The target is YtxJ, a bacillithiol system protein from the Bacillaceae. The site considered here is made mostly of loops, bordered by helices, and the binder is a nanobody (VHH).

Target sequence: MHKISTVEEFEEILQKGKQFAFLKHSTTCPISAHAYEEYTAFAHEHEEVPTYYLHVQEARPLSAHIAETFNIKHESPQVFVFENGEPKWNASHSNITSGALTEQTQK

Starting nanobody: QWQLVESGGGLVQAGGSLRLSCTASGFTGRIDDMGWYRQTAGNEREWVAFIDTEGGGIYADSVEGRFTISRDNAKNTVYLQMNSLKPEDTAVYYCAAEVWDEEELLQDMYWGQGTPVTVSS

The predicted pose of the binder on its target:
């Protein structure tokens, strides 16, 4: 799992066009901590899927950029699966599970 | 200005029940997750239960199966039903809300003043 903080870093990953997962994580919220545990479990079980995350408190311009670019309301926690430079799927709060991530990345 | 107003605390015998409630008002941002922390004397606050806007709840291991969290989004009110209370549940219970301020791009946790709960044997 790789923390990224800048729009430039994100755009480099996006331009590759490969599948990846991306988590918006809040370091102060128990629900986001639970989602992070689910995300970590997914990443360990499916090492073939690149996994990235940001801390919403540290990467506000990047967090806003994602919401604006893809017209997807900001949530925290919020997870995405990207394919071919576009968001295939996203989920927020208690809907972030390792099972959901597996379903969206392994199909 | 903003408020988190707790109620429902008090003294109860072990094995008993209490229902805490907390109403949020006056926030300019979007109220997202709501929940409860508790604090015993000489210790850090520990989270107890939290619930998202869709009703998905999570619980600390020490209370799972005994406590139930719920919310009424129309009233911005969160509830904690505490059953099968034990002396170790004695603490000051704090309502908490995570609020998203879109203008400042800030996501912060806000706290109530706390409501004492004492569980006697």

Residues are numbered sequentially along each chain, not by an antibody scheme. All structures and binding effects here are computed predictions, not experimental findings.

The target's stretch from S26 to H34 presents the nonpolar C29, P30 and I31, which meet the nanobody's D33 in CDR1, framework W47, F50 and I58 in CDR2, and E98 in CDR3. The target's loop from K73 to P77 faces CDR1 and CDR3, while its H93, S94 and N95 mainly face CDR2. The target's R60, on a helix, meets the nanobody's L105 and L106.

Each mutant is made from the running best, initially the starting nanobody, and compared with it. Mutations are always in the binder.

## Mutant 1: D33N

With D33N, the modelled complex seems more tightly bound. Both side chains rest against the target's C29 and I31, but the aspartate hydrogen-bonds to target H93, whereas the asparagine bonds to the backbone of target S76. The amide can donate a hydrogen bond and carries no charge, which may suit this partly nonpolar spot.

The neighbours adjust too. Binder D32 and E54 take up bonds to H93, while binder R30 loses its salt bridge to target E75 and CDR2 loses bonds to the target's S94 backbone and N95. D33N is carried forward.

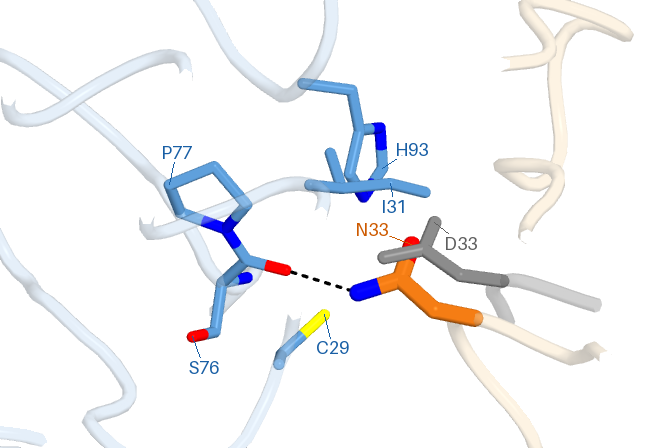
D33N beside target C29, I31, S76 and H93, with the old side chain gray, the new one orange and target residues blue. In every panel, a dashed line is a polar contact in that particular model; the discussion ignores those that don't recur across predictions.

## Mutant 2: I51V and Q107K

In our computational screen, I51V with Q107K is predicted to leave binding about the same. Position 51 only grazes target I31 with either residue. Binder Q107 lies against target V56 and hydrogen-bonds to H74, whereas the lysine bonds to the target's S76 backbone. Elsewhere CDR2 gains hydrogen bonds as CDR1 loses some contacts, so the changes may cancel. Neither mutation is kept.

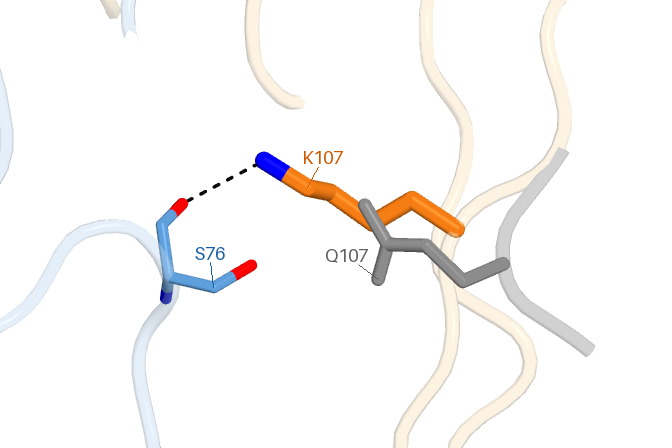
Q107K near target S76, with the old binder laid onto the new pose.

## Mutant 3: N33F

For the N33F mutant, the predicted strength of binding shrinks sharply. The asparagine fits against target C29 and I31 while bonding to the S76 backbone. With phenylalanine, the complex cannot be modelled reliably, so there are no new contacts to interpret. The ring is plausibly too large for the space, and it cannot supply that hydrogen bond. N33 stays.

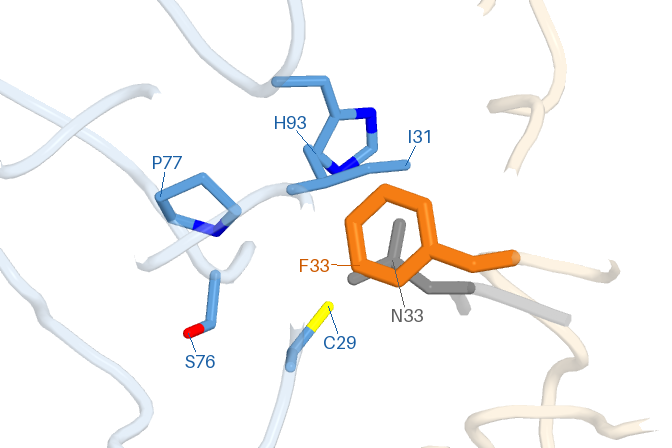
N33F with target C29, I31, S76, P77 and H93.

## Mutant 4: W100Y and L105F

Predicted affinity with W100Y and L105F improves on the running best. In CDR3, the tyrosine leans on target H74 as the tryptophan does. Binder L105 only brushes target R60 and A64 in the running best, whereas the larger phenylalanine settles against A64. Binder D52 also regains its bond to the target's S94 backbone, and binder I58 its contact with H34.

Better packing against the helix is a reasonable explanation, though this mutant alone cannot divide the credit. Both mutations are carried forward.

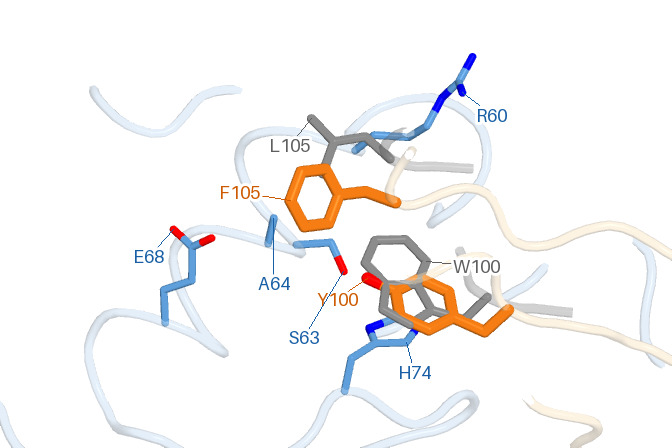
W100Y and L105F with target R60, S63, A64 and H74.

## Mutant 5: N33D

With N33D, the computed complex seems more loosely bound. The restored aspartate still touches target C29 and I31 but trades the S76 backbone bond for one to H93, which binder D32 and E54 release. Binder R30 recovers its salt bridge to target E75, apparently without making up the difference. This largely reverses the rearrangement seen in the first mutant, and N33 is retained.

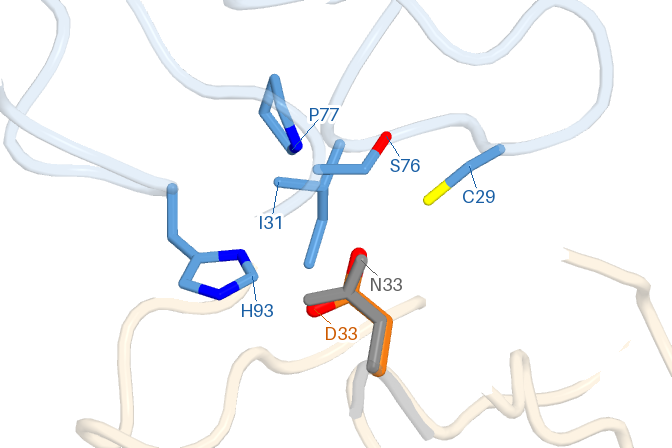
N33D among target C29, I31, S76 and H93.

## Mutant 6: N33L

Our screen predicts that N33L weakens binding. Leucine is close to asparagine in size and contacts target C29, I31 and now H93, but its side chain cannot bond to the S76 backbone. Binder D32 and E54 again lose their bonds to H93. Filling the space seems insufficient without the polar group, and the mutation is dropped.

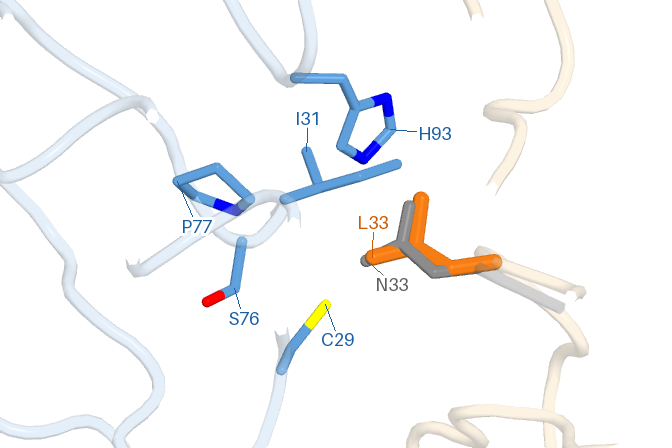
N33L alongside target C29, I31, S76 and H93.

## Mutant 7: N33D and L106I

For the mutant combining N33D and L106I, computed binding strength falls. Isoleucine at 106 lies against target R60 just as leucine does. The aspartate once more switches from the target's S76 backbone to H93, at the expense of the bonds from binder D32 and E54. The resemblance to N33D alone points to position 33, although L106I is not tested separately. Neither is kept.

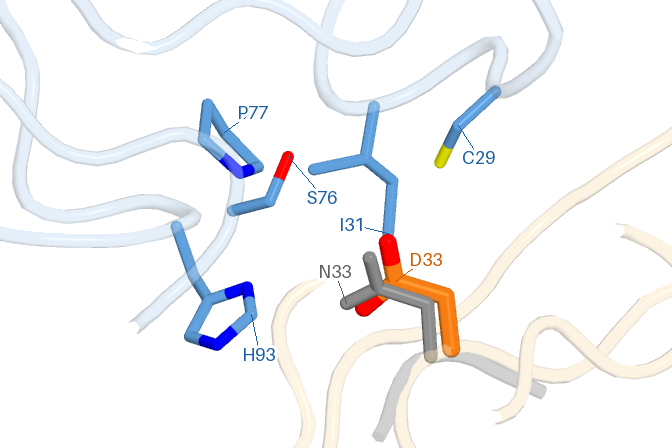
The N33D mutation of this pair, with target C29, I31, S76 and H93.

## Mutant 8: Y100Q and F105E

Predicted affinity with Y100Q and F105E declines steeply from the running best. The tyrosine's packing against target H74 gives way to a glutamine that only skims H74 and E75. The glutamate at 105 keeps contact with target A64 and reaches H74, but it puts a charge against a nonpolar side chain. Two aromatic rings disappear together, so either mutation or both could be responsible. Both are discarded.

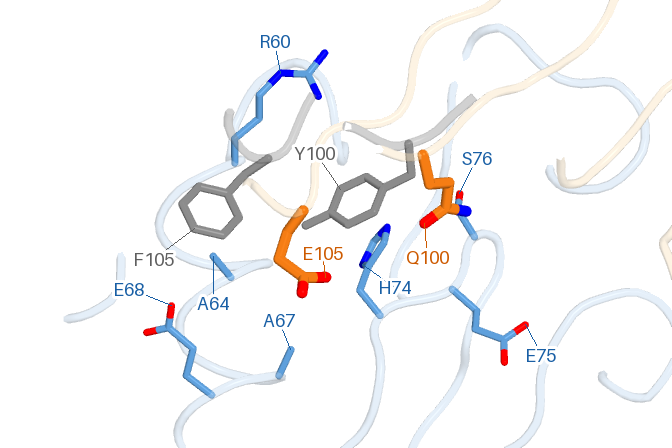
Y100Q and F105E with target R60, A64, H74 and E75.

## Mutant 9: I58R

With I58R, the complex is predicted to be more loosely bound. This CDR2 isoleucine covers target P30, I31 and H34. Arginine keeps the latter two and adds a hydrogen bond to H34, but leaves P30. A compact hydrocarbon probably suits this patch better, since a new hydrogen bond need not repay the cost of taking water away from a charged group. I58 stays.

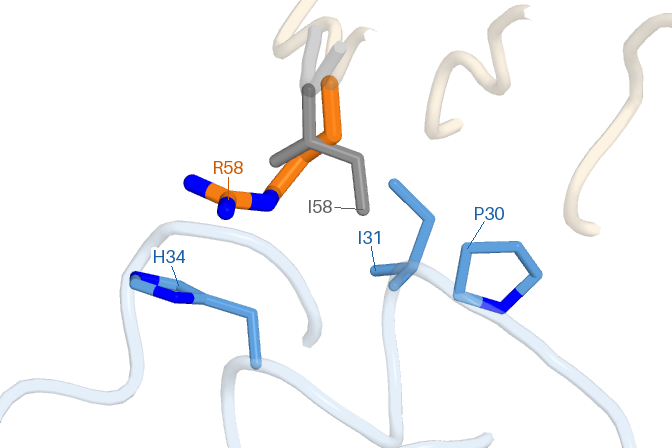
I58R beside target P30, I31 and H34.

## Mutant 10: L106K

In the computational screen, L106K is predicted to leave binding essentially unchanged. Lysine preserves the leucine's contact with target R60, although it brings two positive charges close together. Its hydrocarbon stem may do the packing while water softens the repulsion at its tip. The running best keeps L106.

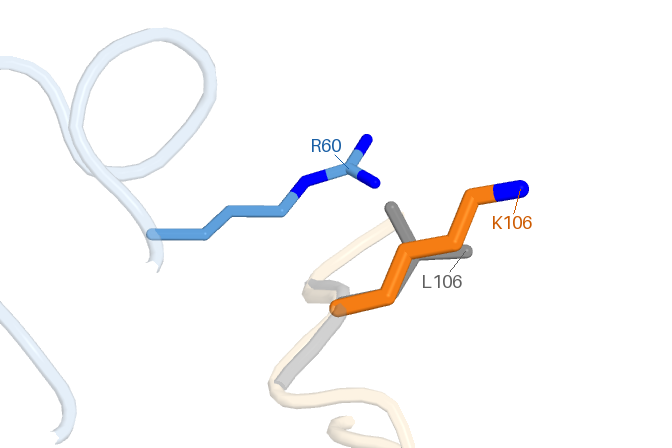
L106K next to target R60.

## Mutant 11: Y100F

For the Y100F mutant, the modelled strength of binding grows. Only a hydroxyl is removed, and the ring still rests on target H74. The new contacts come from binder F105, which now reaches target S63 and H74 as well as A64. Losing the hydroxyl may let the two binder rings settle more closely around the histidine. Y100F is carried forward with N33 and F105.

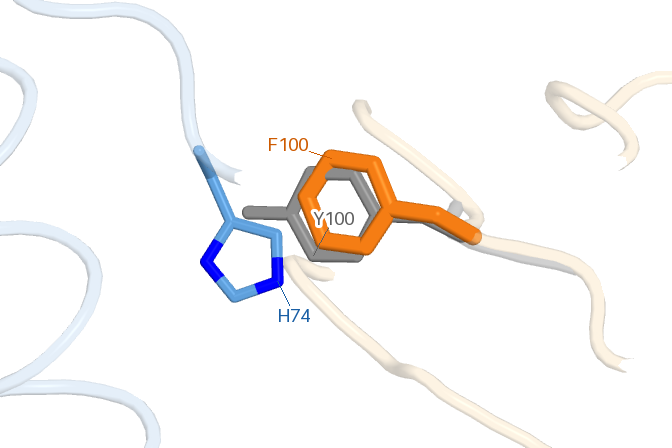
Y100F beside target H74.

## Mutant 12: F105L

Expected affinity with F105L drops far below the running best. Phenylalanine spans target S63, A64 and H74, while leucine holds only A64. Both are hydrophobic, so the ring's reach and flat shape probably matter, allowing it to touch helix and loop at once. This single mutation isolates the importance of position 105, and F105 is retained.

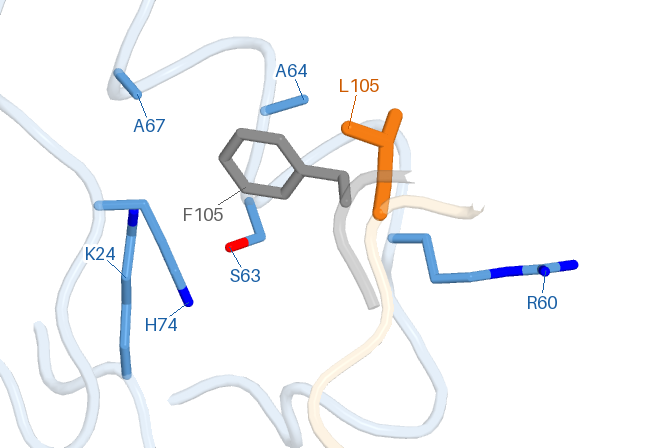
F105L with target R60, S63, A64, A67 and H74.

## Mutant 13: F50S and F100L

With F50S and F100L, the modelled complex seems much more loosely bound. Binder F50 covers target P30 and I31, but the small serine touches only I31. Leucine at 100 still contacts target H74. Among other shifts, binder N33 leaves target C29, and binder R30 and E102 form salt bridges to target E75 and K73, respectively.

Reduced cover of the nonpolar patch is a likely cost, but it cannot be separated from the loss of the ring at 100. Neither mutation is kept.

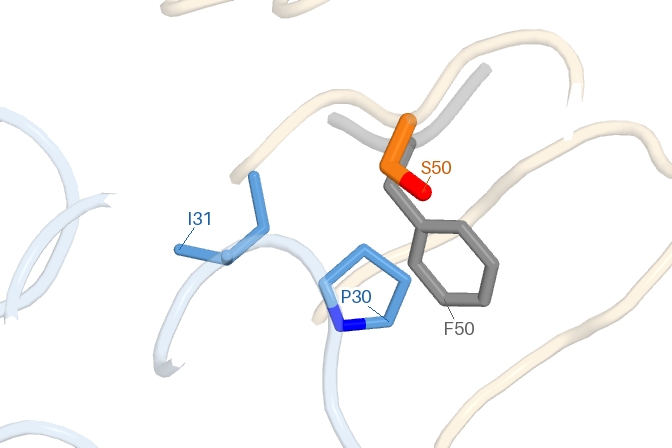
The F50S mutation of this pair, with target P30 and I31.

## Mutant 14: N33D

N33D, now made alongside F100, is predicted in our screen to weaken binding. The aspartate again exchanges the target's S76 backbone for H93, and binder D32 loses its bond to that histidine. Binder R30 gains a salt bridge to target E75 and binder E98 a bond to T28. The preference for asparagine thus survives the change in CDR3, and N33 remains.

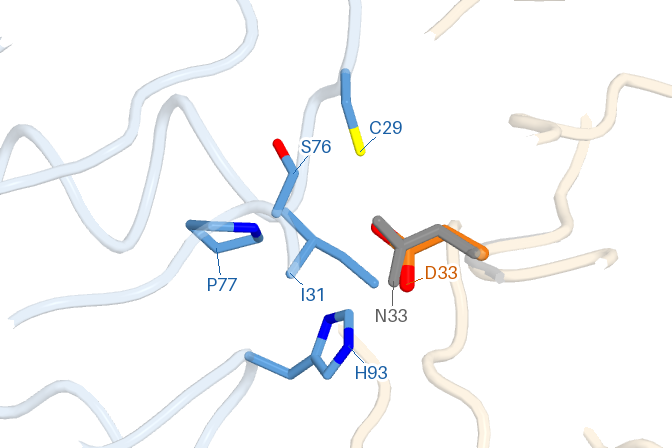
N33D shown with target C29, I31, S76, P77 and H93.

## Mutant 15: R30S

For the R30S mutant, predicted binding strength persists at about the same level. The arginine lies along target K73 and bonds to the H74 backbone, whereas serine makes no lasting contact with the target. Repulsion between arginine and lysine may offset what those contacts provide. The running best keeps R30.

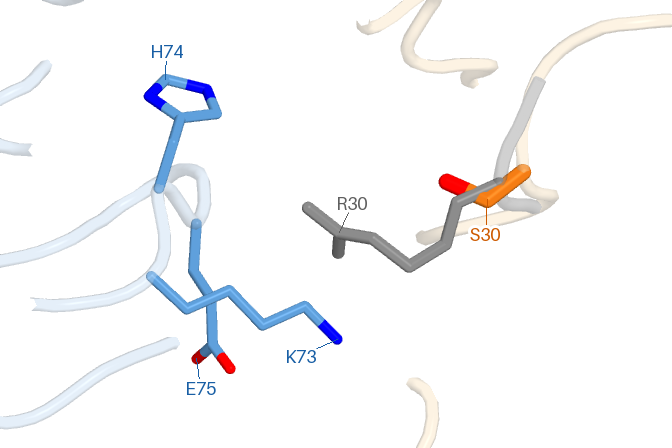
R30S near target K73, H74 and E75.

## Mutant 16: D32Y

Computed affinity with D32Y shows a large decline from the running best. The aspartate both touches and hydrogen-bonds to target H93. Tyrosine instead lies against target H74 and E75 and bonds to the H74 backbone. Despite further polar contacts from binder R30 and Q107, the new arrangement appears a poor substitute for a short acidic side chain at H93. D32 stays.

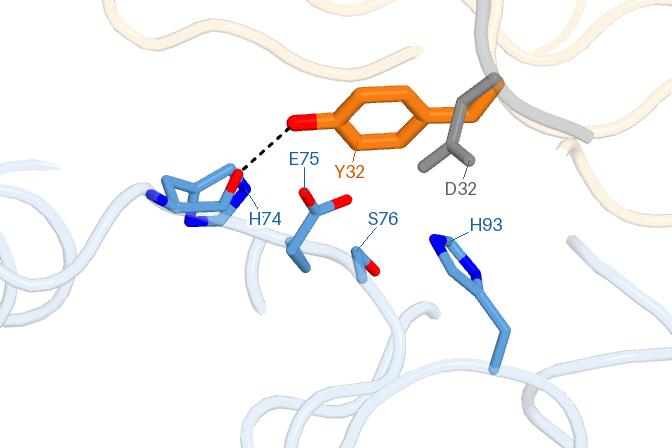
D32Y with target H74, E75, S76 and H93.

## Mutant 17: R30Q and F105Q

With R30Q and F105Q, the predicted complex seems more loosely bound. Glutamine at 30 loses the bond to the target's H74 backbone and hardly reaches K73. Glutamine at 105 contacts target R60 and A64, giving up S63 and H74. Since position 30 tolerates serine and position 105 is sensitive on its own, the missing ring is the likelier cause. Neither mutation is kept.

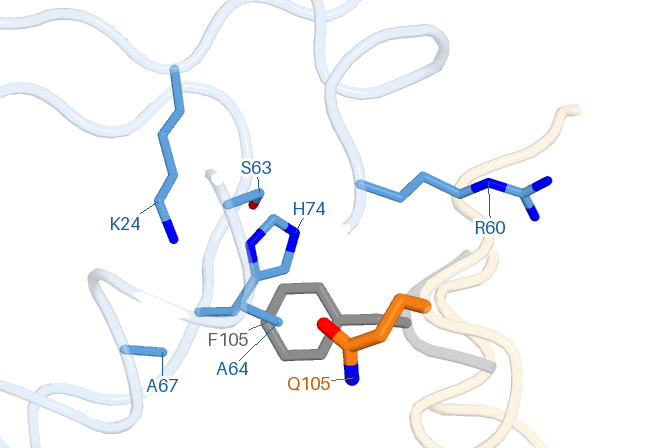
The F105Q mutation of this pair, with target R60, S63, A64 and H74.

## Mutant 18: M109E

The screen predicts weaker binding for M109E. This CDR3 methionine sits against target C29, whereas glutamate only grazes T28. Binder E98 also loses its hydrogen bond to target S26. The mutation removes a nonpolar contact, and the added negative charge may unsettle E98. M109 is retained.

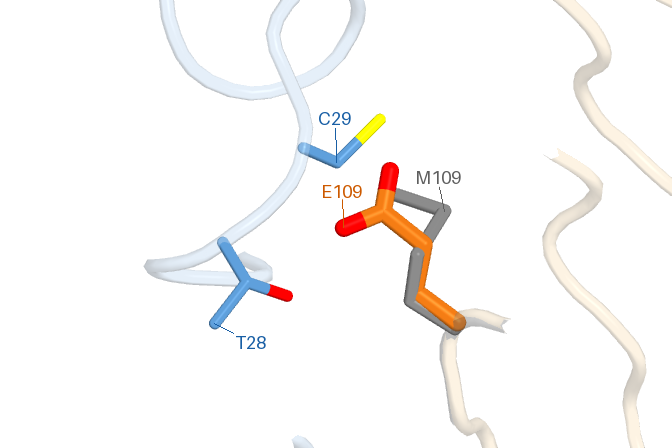
M109E beside target T28 and C29.

## The final design

The best design overall is mutant 11, which differs from the start by D33N, W100F and L105F. It is predicted to bind far more strongly than the starting nanobody, and its interface is modelled with confidence.

Final nanobody: QWQLVESGGGLVQAGGSLRLSCTASGFTGRIDNMGWYRQTAGNEREWVAFIDTEGGGIYADSVEGRFTISRDNAKNTVYLQMNSLKPEDTAVYYCAAEVFDEEEFLQDMYWGQGTPVTVSS

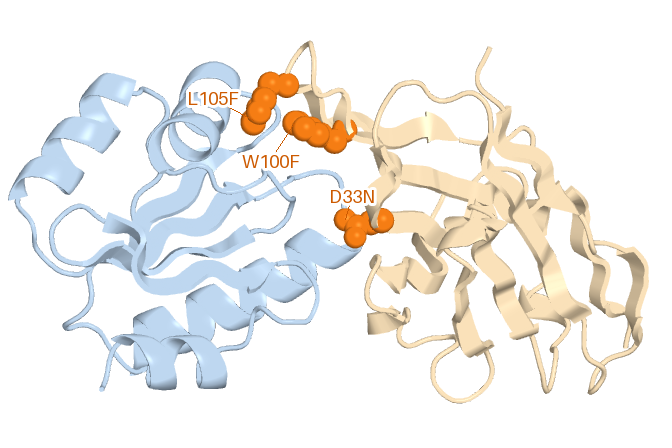
The whole final complex, with the target pale blue, the binder pale orange and side chains that differ from the start as orange spheres.

## What YtxJ wants from a binder

In CDR3, the predictions favor phenylalanine at both 100 and 105, with both rings on target H74 and the second extending to S63 and A64. In CDR1, they favor asparagine at 33, which fits against target C29 and I31 while bonding to the S76 backbone, and aspartate at 32 to engage target H93.

Over the target's C29, P30 and I31, they favor nonpolar side chains: I58, M109 and probably F50, whose only test is in a pair. Binder positions 30 and 106 look more permissive, accepting serine and lysine, respectively, with little predicted change.

The predictions argue against aspartate, leucine and especially phenylalanine at 33, tyrosine at 32, arginine at 58, glutamate at 109, and giving up the ring at 105. Several mutants gain a salt bridge or hydrogen bond yet are predicted to bind more weakly, so such gains seem a poor trade for close nonpolar packing or for the bonds made by the binder's D32 and N33.